# Minibinder design against a DUF1064 domain-containing protein

The target is a DUF1064 domain-containing protein from Bacillota.

Target sequence: MSAEYEQHRYTLLPKFVYNNSTVRAITYLPDFVGDGFVIECKGFATDSWANREKLFKYYLSLNEPDTKFYLVKNKKQVDELINKLKS

Starting minibinder: QILRLVYRHLDRYEKVEEEEEEDDDDEVEEVVMEEAAFEAKKARRSRNREERYEEVFRRLLERIKGFSPASQRRVILPFLMMIRLFILFDQ

A model of the two together, with the target as the first chain:
Amino acid sequence: MSAEYEQHRYTLLPKFVYNNSTVRAITYLPDFVGDGFVIECKGFATDSWANREKLFKYYLSLNEPDTKFYLVKNKKQVDELINKLKS
Amino acid sequence: QILRLVYRHLDRYEKVEEEEEEDDDDEVEEVVMEEAAFEAKKARRSRNREERYEEVFRRLLERIKGFSPASQRRVILPFLMMIRLFILFDQ
């Protein structure tokens, strides 16, 4: 099992033109990306994270429905994830 | 050795309460964490990476020494979780 740190940037909303102005893309760079899984380590969410999390889950549901997203916020969740991934 | 260090500090910072109405400078915290993650990524490629992780962690602790406990937790906990996952994926 392997994963890449900060190697895969997702475009959640591509840039587009609205009323003759360019709207910048929304992107997300997960902490770890592996085959069939994505891991994000967060101690506390910023204001912008809540929206990116929703957009990323929407992206996965449409584009990568078999990819699992894991958000770990504490020691217990890290331990649980490690046990799951080792099995 | 590094695993003991990681879990000792995870236990310590996990107990710090989150501050829901804190007007902390999230941008500063994010920059500090991004710099630490970059140094840890470099350390991961080092021949003596476990010693290098400890150096990066020690420097991170010094950098955030003036932060509130909640701000320290928001930076330290993700860093330690990242190191633990690096160890998993390097096996």

All structures and changes in binding described here were computed, not measured.

## Design 1: L10->D/E18->V

In the starting binder, L10 on helix 1 packed against target K75, and loop residue E18 lay against target F44. With both edited, the design ranked far worse. No reliable pose emerged. Aspartate may cover the hydrocarbon stem of K75 poorly, but either edit could have been responsible.

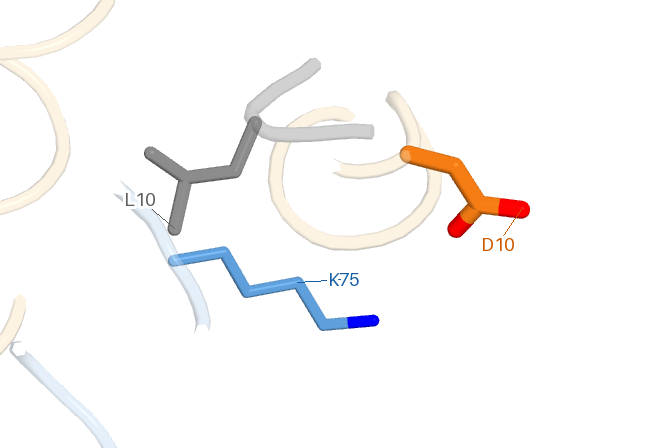
L10->D overlaid on the earlier pose near target K75, with the old side chain gray, the new one orange and target residues blue. Each close-up shows one of several predicted models, with close polar atoms joined by dashes; the text follows the consensus of the predictions, so the two can differ.

## Design 2: R84->A

Binder R84, on helix 4, rested on target V78 and I82, close to the like charge of target K86. Alanine here was predicted to bind far worse, and the binder could not be placed confidently. The packing of arginine's long stem probably mattered more than any repulsion.

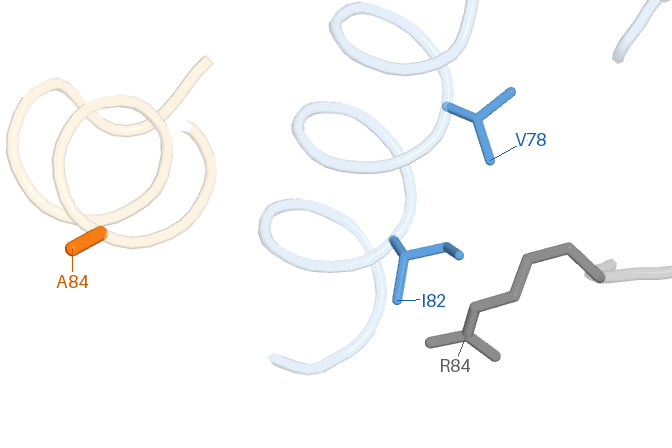
R84->A overlaid on the earlier pose, with target V78 and I82.

## Design 3: V16->M

V16 sat in a binder loop, with no consistent target contact. Methionine ranked far worse and left the pose uncertain, a result the contacts did not explain.

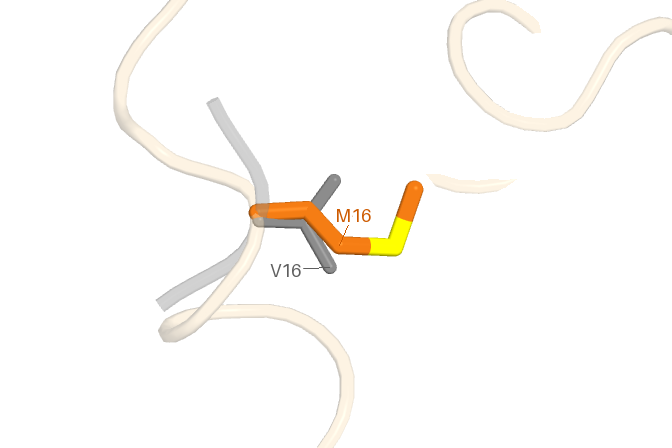
V16->M, with no target residue near enough to draw.

## Design 4: L77->E/R84->W

Both edits fell on binder helix 4, where L77 grazed target G43, K73 and N74, and R84 lay on target V78 and I82. Predicted binding was far worse, with no dependable pose. A new charge at the interface edge or a rigid ring replacing a flexible chain could have been the cause.

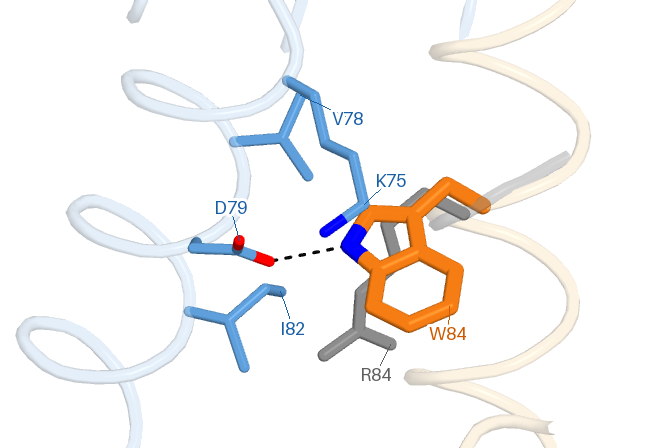
R84->W with target K75, V78, D79 and I82.

## Design 5: K41->N/R84->P

K41, on binder helix 2, only brushed target Y5 and Q7, while R84 covered target V78 and I82. The pair of edits ranked far worse and gave no credible complex. Proline lacks a backbone NH and may have distorted helix 4, although its effect was not isolated.

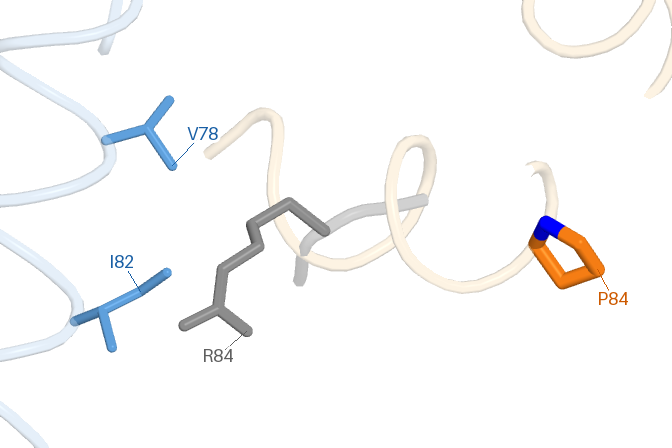
R84->P overlaid on the earlier pose, with target V78 and I82.

## Design 6: F86->L

F86, on binder helix 4, packed against the rings of target Y5 and F32. The leucine variant was predicted to bind far worse, and its placement was uncertain. This aromatic patch seemed to need a broad ring rather than just a hydrophobic group.

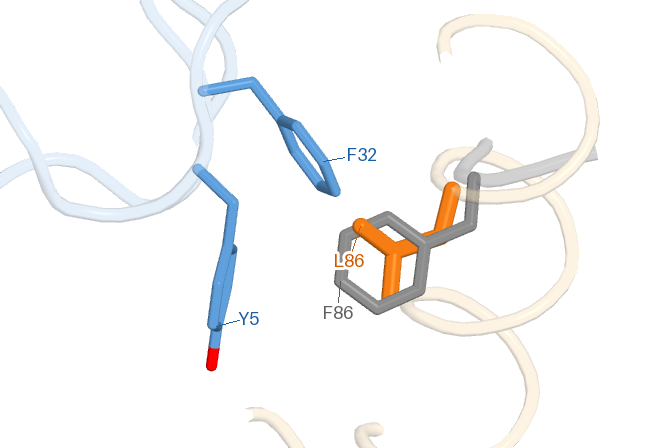
F86->L with target Y5 and F32.

## Design 7: Y7->H/M81->Y

Y7, on binder helix 1, packed on target K75 and D79 and hydrogen-bonded to D79. M81, on helix 4, nestled among target C41, V72, K73, N74 and V78. This combination ranked far worse, without a trustworthy pose. Histidine may have fallen short of D79, or the new tyrosine's hydroxyl may have suited its largely nonpolar site poorly.

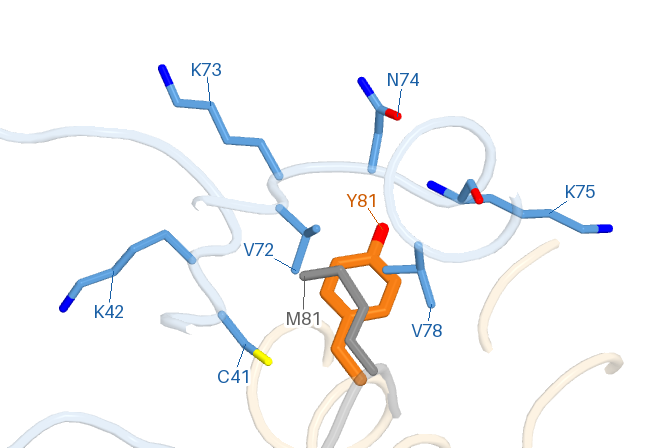
M81->Y with target C41, K42, V72, K73, N74, K75 and V78.

## Design 8: M81->F/M82->K

Binder M81 occupied the site around target C41, V72 and V78, and its neighbor M82 touched target Y5 and F32. The edited binder was predicted to bind far better and replaced the start as the working design.

F81 kept methionine's partners, perhaps filling the site more fully. K82 packed on target Y5, D31 and C41, hydrogen-bonded to Y5 and formed a salt bridge with D31. Lysine plausibly fitted because it combines a methionine-like stem with a charged tip. Binder L85 also gained target I39, while binder R73 lost its hydrogen bond to the target G43 backbone. Neither edit could be credited alone.

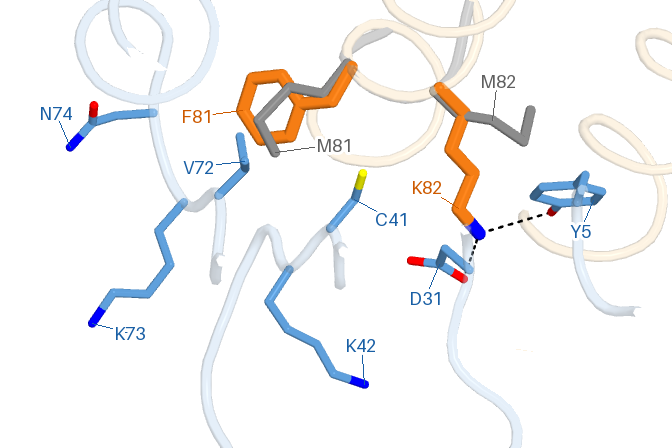
M81->F/M82->K with target Y5, D31, C41, K42, V72, K73 and N74.

## Design 9: P78->L/F89->L

On binder helix 4, P78 sat against target K42 and G43, and F89 reached target M1, S2, A3, F32, F37, I39 and L85. Two leucines ranked far worse than the working design, and no pose was convincing. Leucine may have underfilled the hydrophobic pocket of F89 or fitted poorly in place of the compact proline.

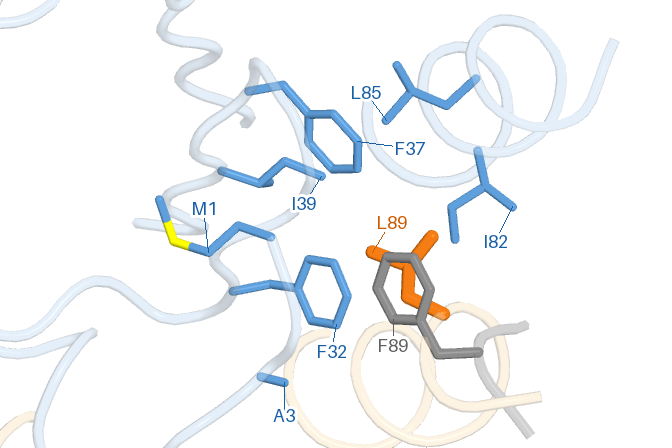
F89->L with target M1, A3, F32, F37, I39, I82 and L85.

## Design 10: Y7->F

This edit removed the hydroxyl from binder Y7, which hydrogen-bonded to target D79 and leaned on target K75. The prediction was for far worse binding. F7 held no stable contact, and binder D11 lost its salt bridge to K75, although binder R84 gained one to D79. The hydroxyl probably helped anchor helix 1.

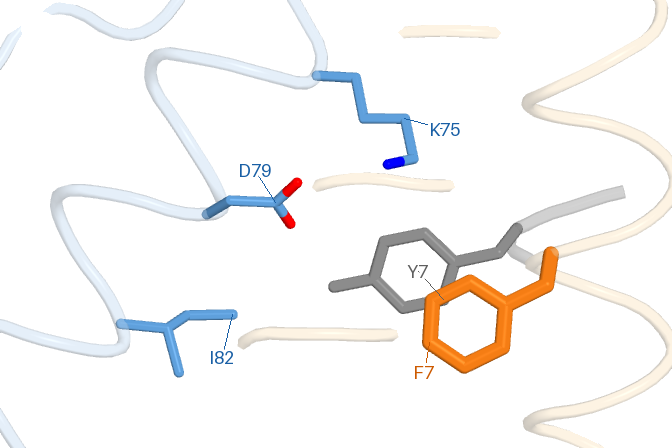
Y7->F with target K75, D79 and I82.

## Design 11: K82->Y

Binder K82 paired with target D31, hydrogen-bonded to target Y5 and touched target C41. Tyrosine ranked far worse and could not be modelled in a confident complex. It lacks the charge to pair with D31, and its ring may have been too bulky where slender methionine and lysine had fitted.

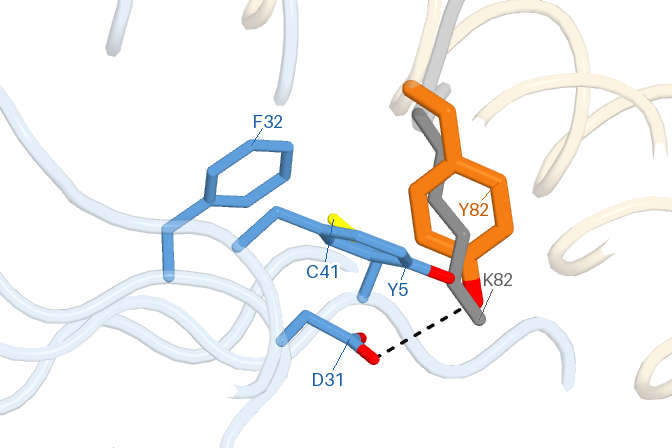
K82->Y with target Y5, D31, F32 and C41.

## Design 12: E20->A/F81->H

Binder loop residue E20 had no lasting target contact, whereas F81 packed among target C41, V72, K73, N74 and V78. Together the edits were predicted to bind far worse. A20 stayed out of contact. H81 touched target N74, K75 and V78 but lost C41, V72 and K73, and binder Y7 let go of target D79. A polar ring likely suited this site poorly, though E20->A may have contributed.

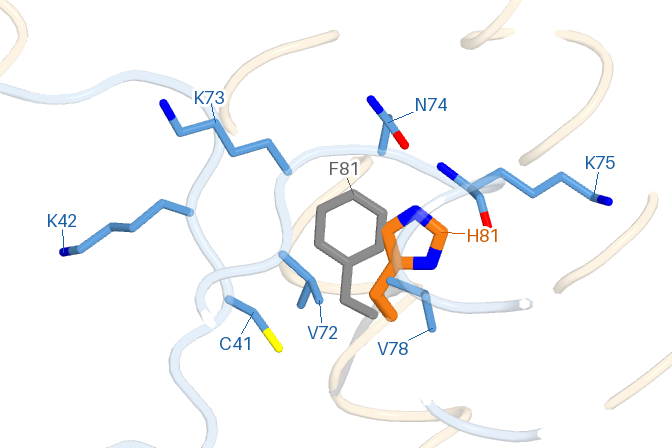
F81->H with target C41, K42, V72, K73, N74, K75 and V78.

## Design 13: Y7->K/L88->I

Binder Y7 held target K75 and D79, and L88, near the end of helix 4, packed on target M1, I82, L85 and K86. The variant ranked far worse. K7 found no steady partner despite the acidic D79, and I88 retained only I82. Losing tyrosine may have been enough, but isoleucine's early branching could also have limited its reach.

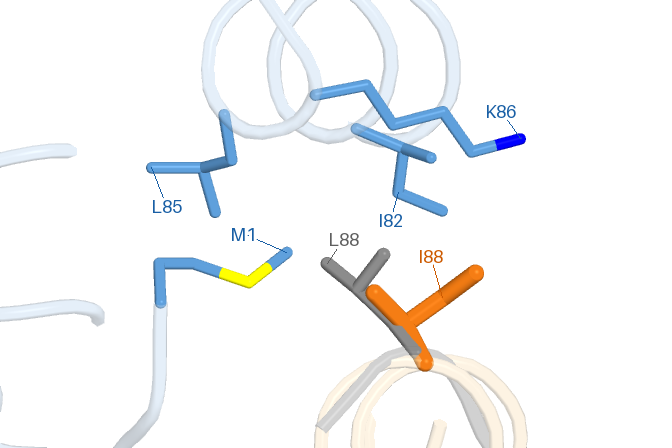
L88->I with target M1, I82, L85 and K86.

## Design 14: L88->F

Binder L88 lay against target M1, I82, L85 and K86. With phenylalanine there, the binder was predicted to bind better, and it became the working design. F88 kept the same partners and binder L85 gained target I82, while binder E14 lost its packing on target N74 and K75. The larger ring probably covered this mostly hydrophobic patch more completely.

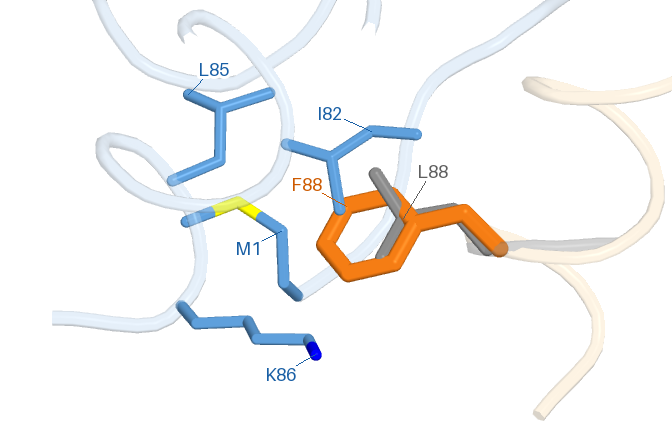
L88->F with target M1, I82, L85 and K86.

## Design 15: D11->E

D11, on binder helix 1, formed a salt bridge with target K75. Glutamate ranked far worse. E11 made no persistent contact, and binder L85 slipped off target V78. Since the charge was unchanged, the extra methylene presumably misplaced the carboxylate.

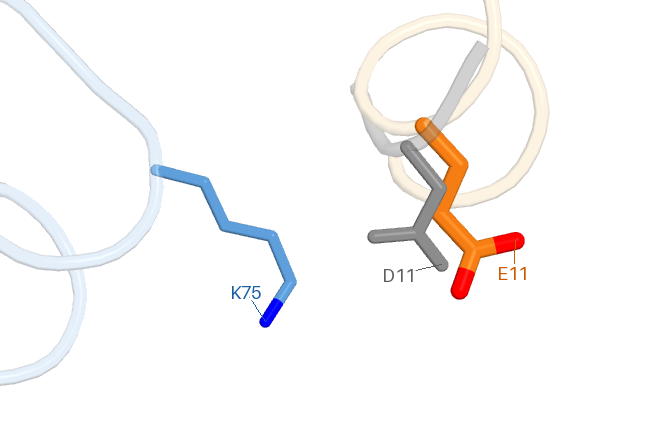
D11->E with target K75.

## Design 16: R8->S/A37->M/E50->D

Binder R8 (helix 1) and E50 (helix 3) had no regular target contacts, and A37 (helix 2) scarcely reached target Y5. The triple edit ranked better and was carried forward as the working design. M37 packed on Y5, while S8 and D50 stayed out of contact. Binder K82 gained a hydrogen bond to Y5 and packing on target F32, and binder R84 left target V78. Methionine's longer reach was a plausible cause, but no variant tested it alone.

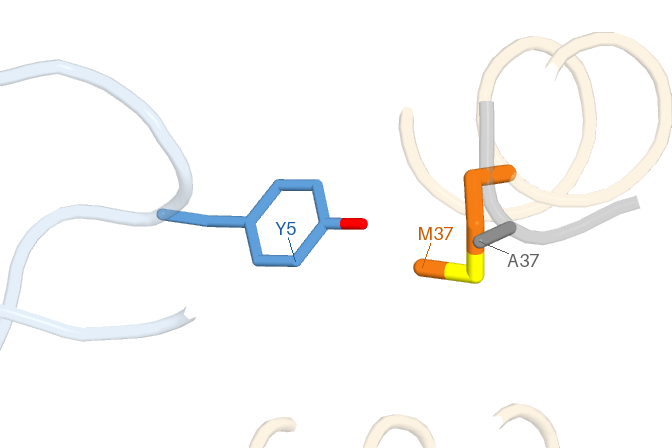
A37->M with target Y5.

## Design 17: P78->N

Binder P78 fitted against target C41, K42 and G43. Asparagine was predicted to bind far worse. N78 merely skimmed target G43 and F44, and on binder helix 1, Y7 lost target D79 and L10 lost target K75. Proline's compact ring may have set a close fit on which the rest of the pose depended.

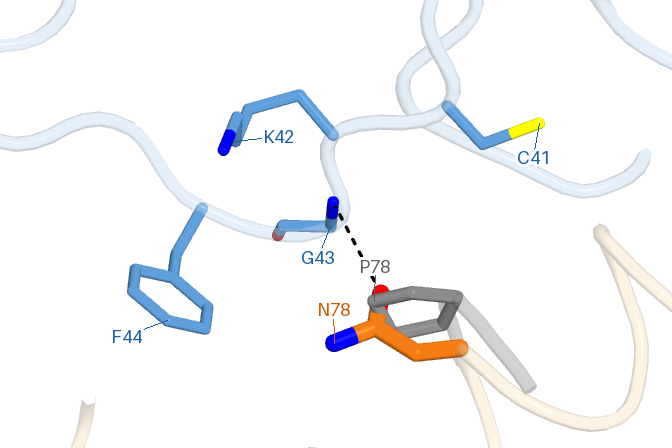
P78->N with target C41, K42, G43 and F44.

## Design 18: D11->E/F86->L

Binder D11 paired with target K75, and F86 lay across target Y5 and F32. Editing both ranked far worse than the working design. E11 again missed K75, and L86 kept F32 but lost Y5. Each edit had fared poorly alone in an earlier background, so both probably contributed.

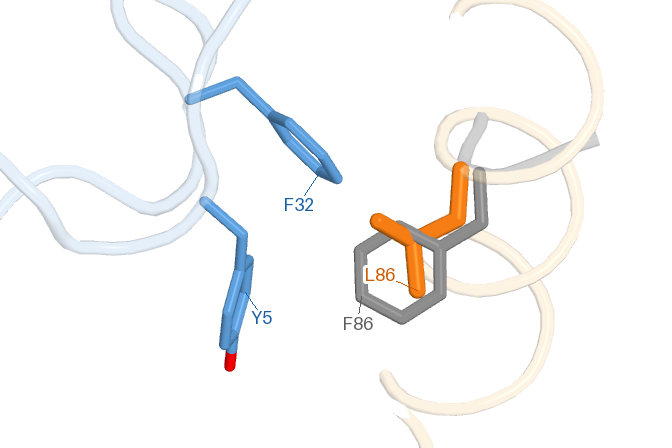
F86->L with target Y5 and F32.

## The final design and what the target wants

Design 16 was the best overall, carrying R8->S/A37->M/E50->D/M81->F/M82->K/L88->F. It ranked far better than the start and had a confidently predicted interface.

Final sequence: QILRLVYSHLDRYEKVEEEEEEDDDDEVEEVVMEEAMFEAKKARRSRNRDERYEEVFRRLLERIKGFSPASQRRVILPFLFKIRLFIFFDQ

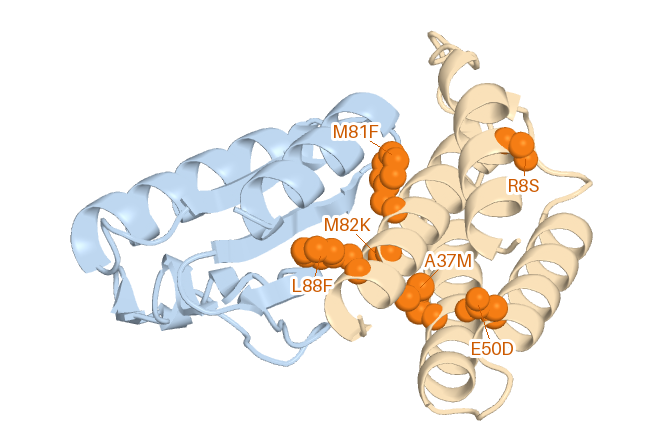
The final complex, with the target pale blue, the binder pale orange and side chains that differ from the start as orange spheres.

Binder helix 4 carried most of the interface. The predictions favored phenylalanine at binder 86, against target Y5 and F32, and at binder 88, against target M1, I82, L85 and K86. With evidence only from paired edits, they also favored it at binder 81, by target C41, V72 and V78, and at binder 89, by target F32, F37 and I39. They preferred a compact proline at binder 78, a long arginine at 84 and a lysine at 82 that reached target D31.

On binder helix 1, the predictions favored the Y7 hydroxyl for target D79 and the short D11 for target K75. On helix 2, methionine at 37 may have helped by covering target Y5.

They argued against shrinking the interface aromatics, placing polar rings at binder 81 or a bulky ring at 82, and assuming that conservative edits such as Y7->F or D11->E are safe. They also gave no support for trading established contacts for a salt bridge between binder R84 and target D79, which appeared only in designs that ranked far worse.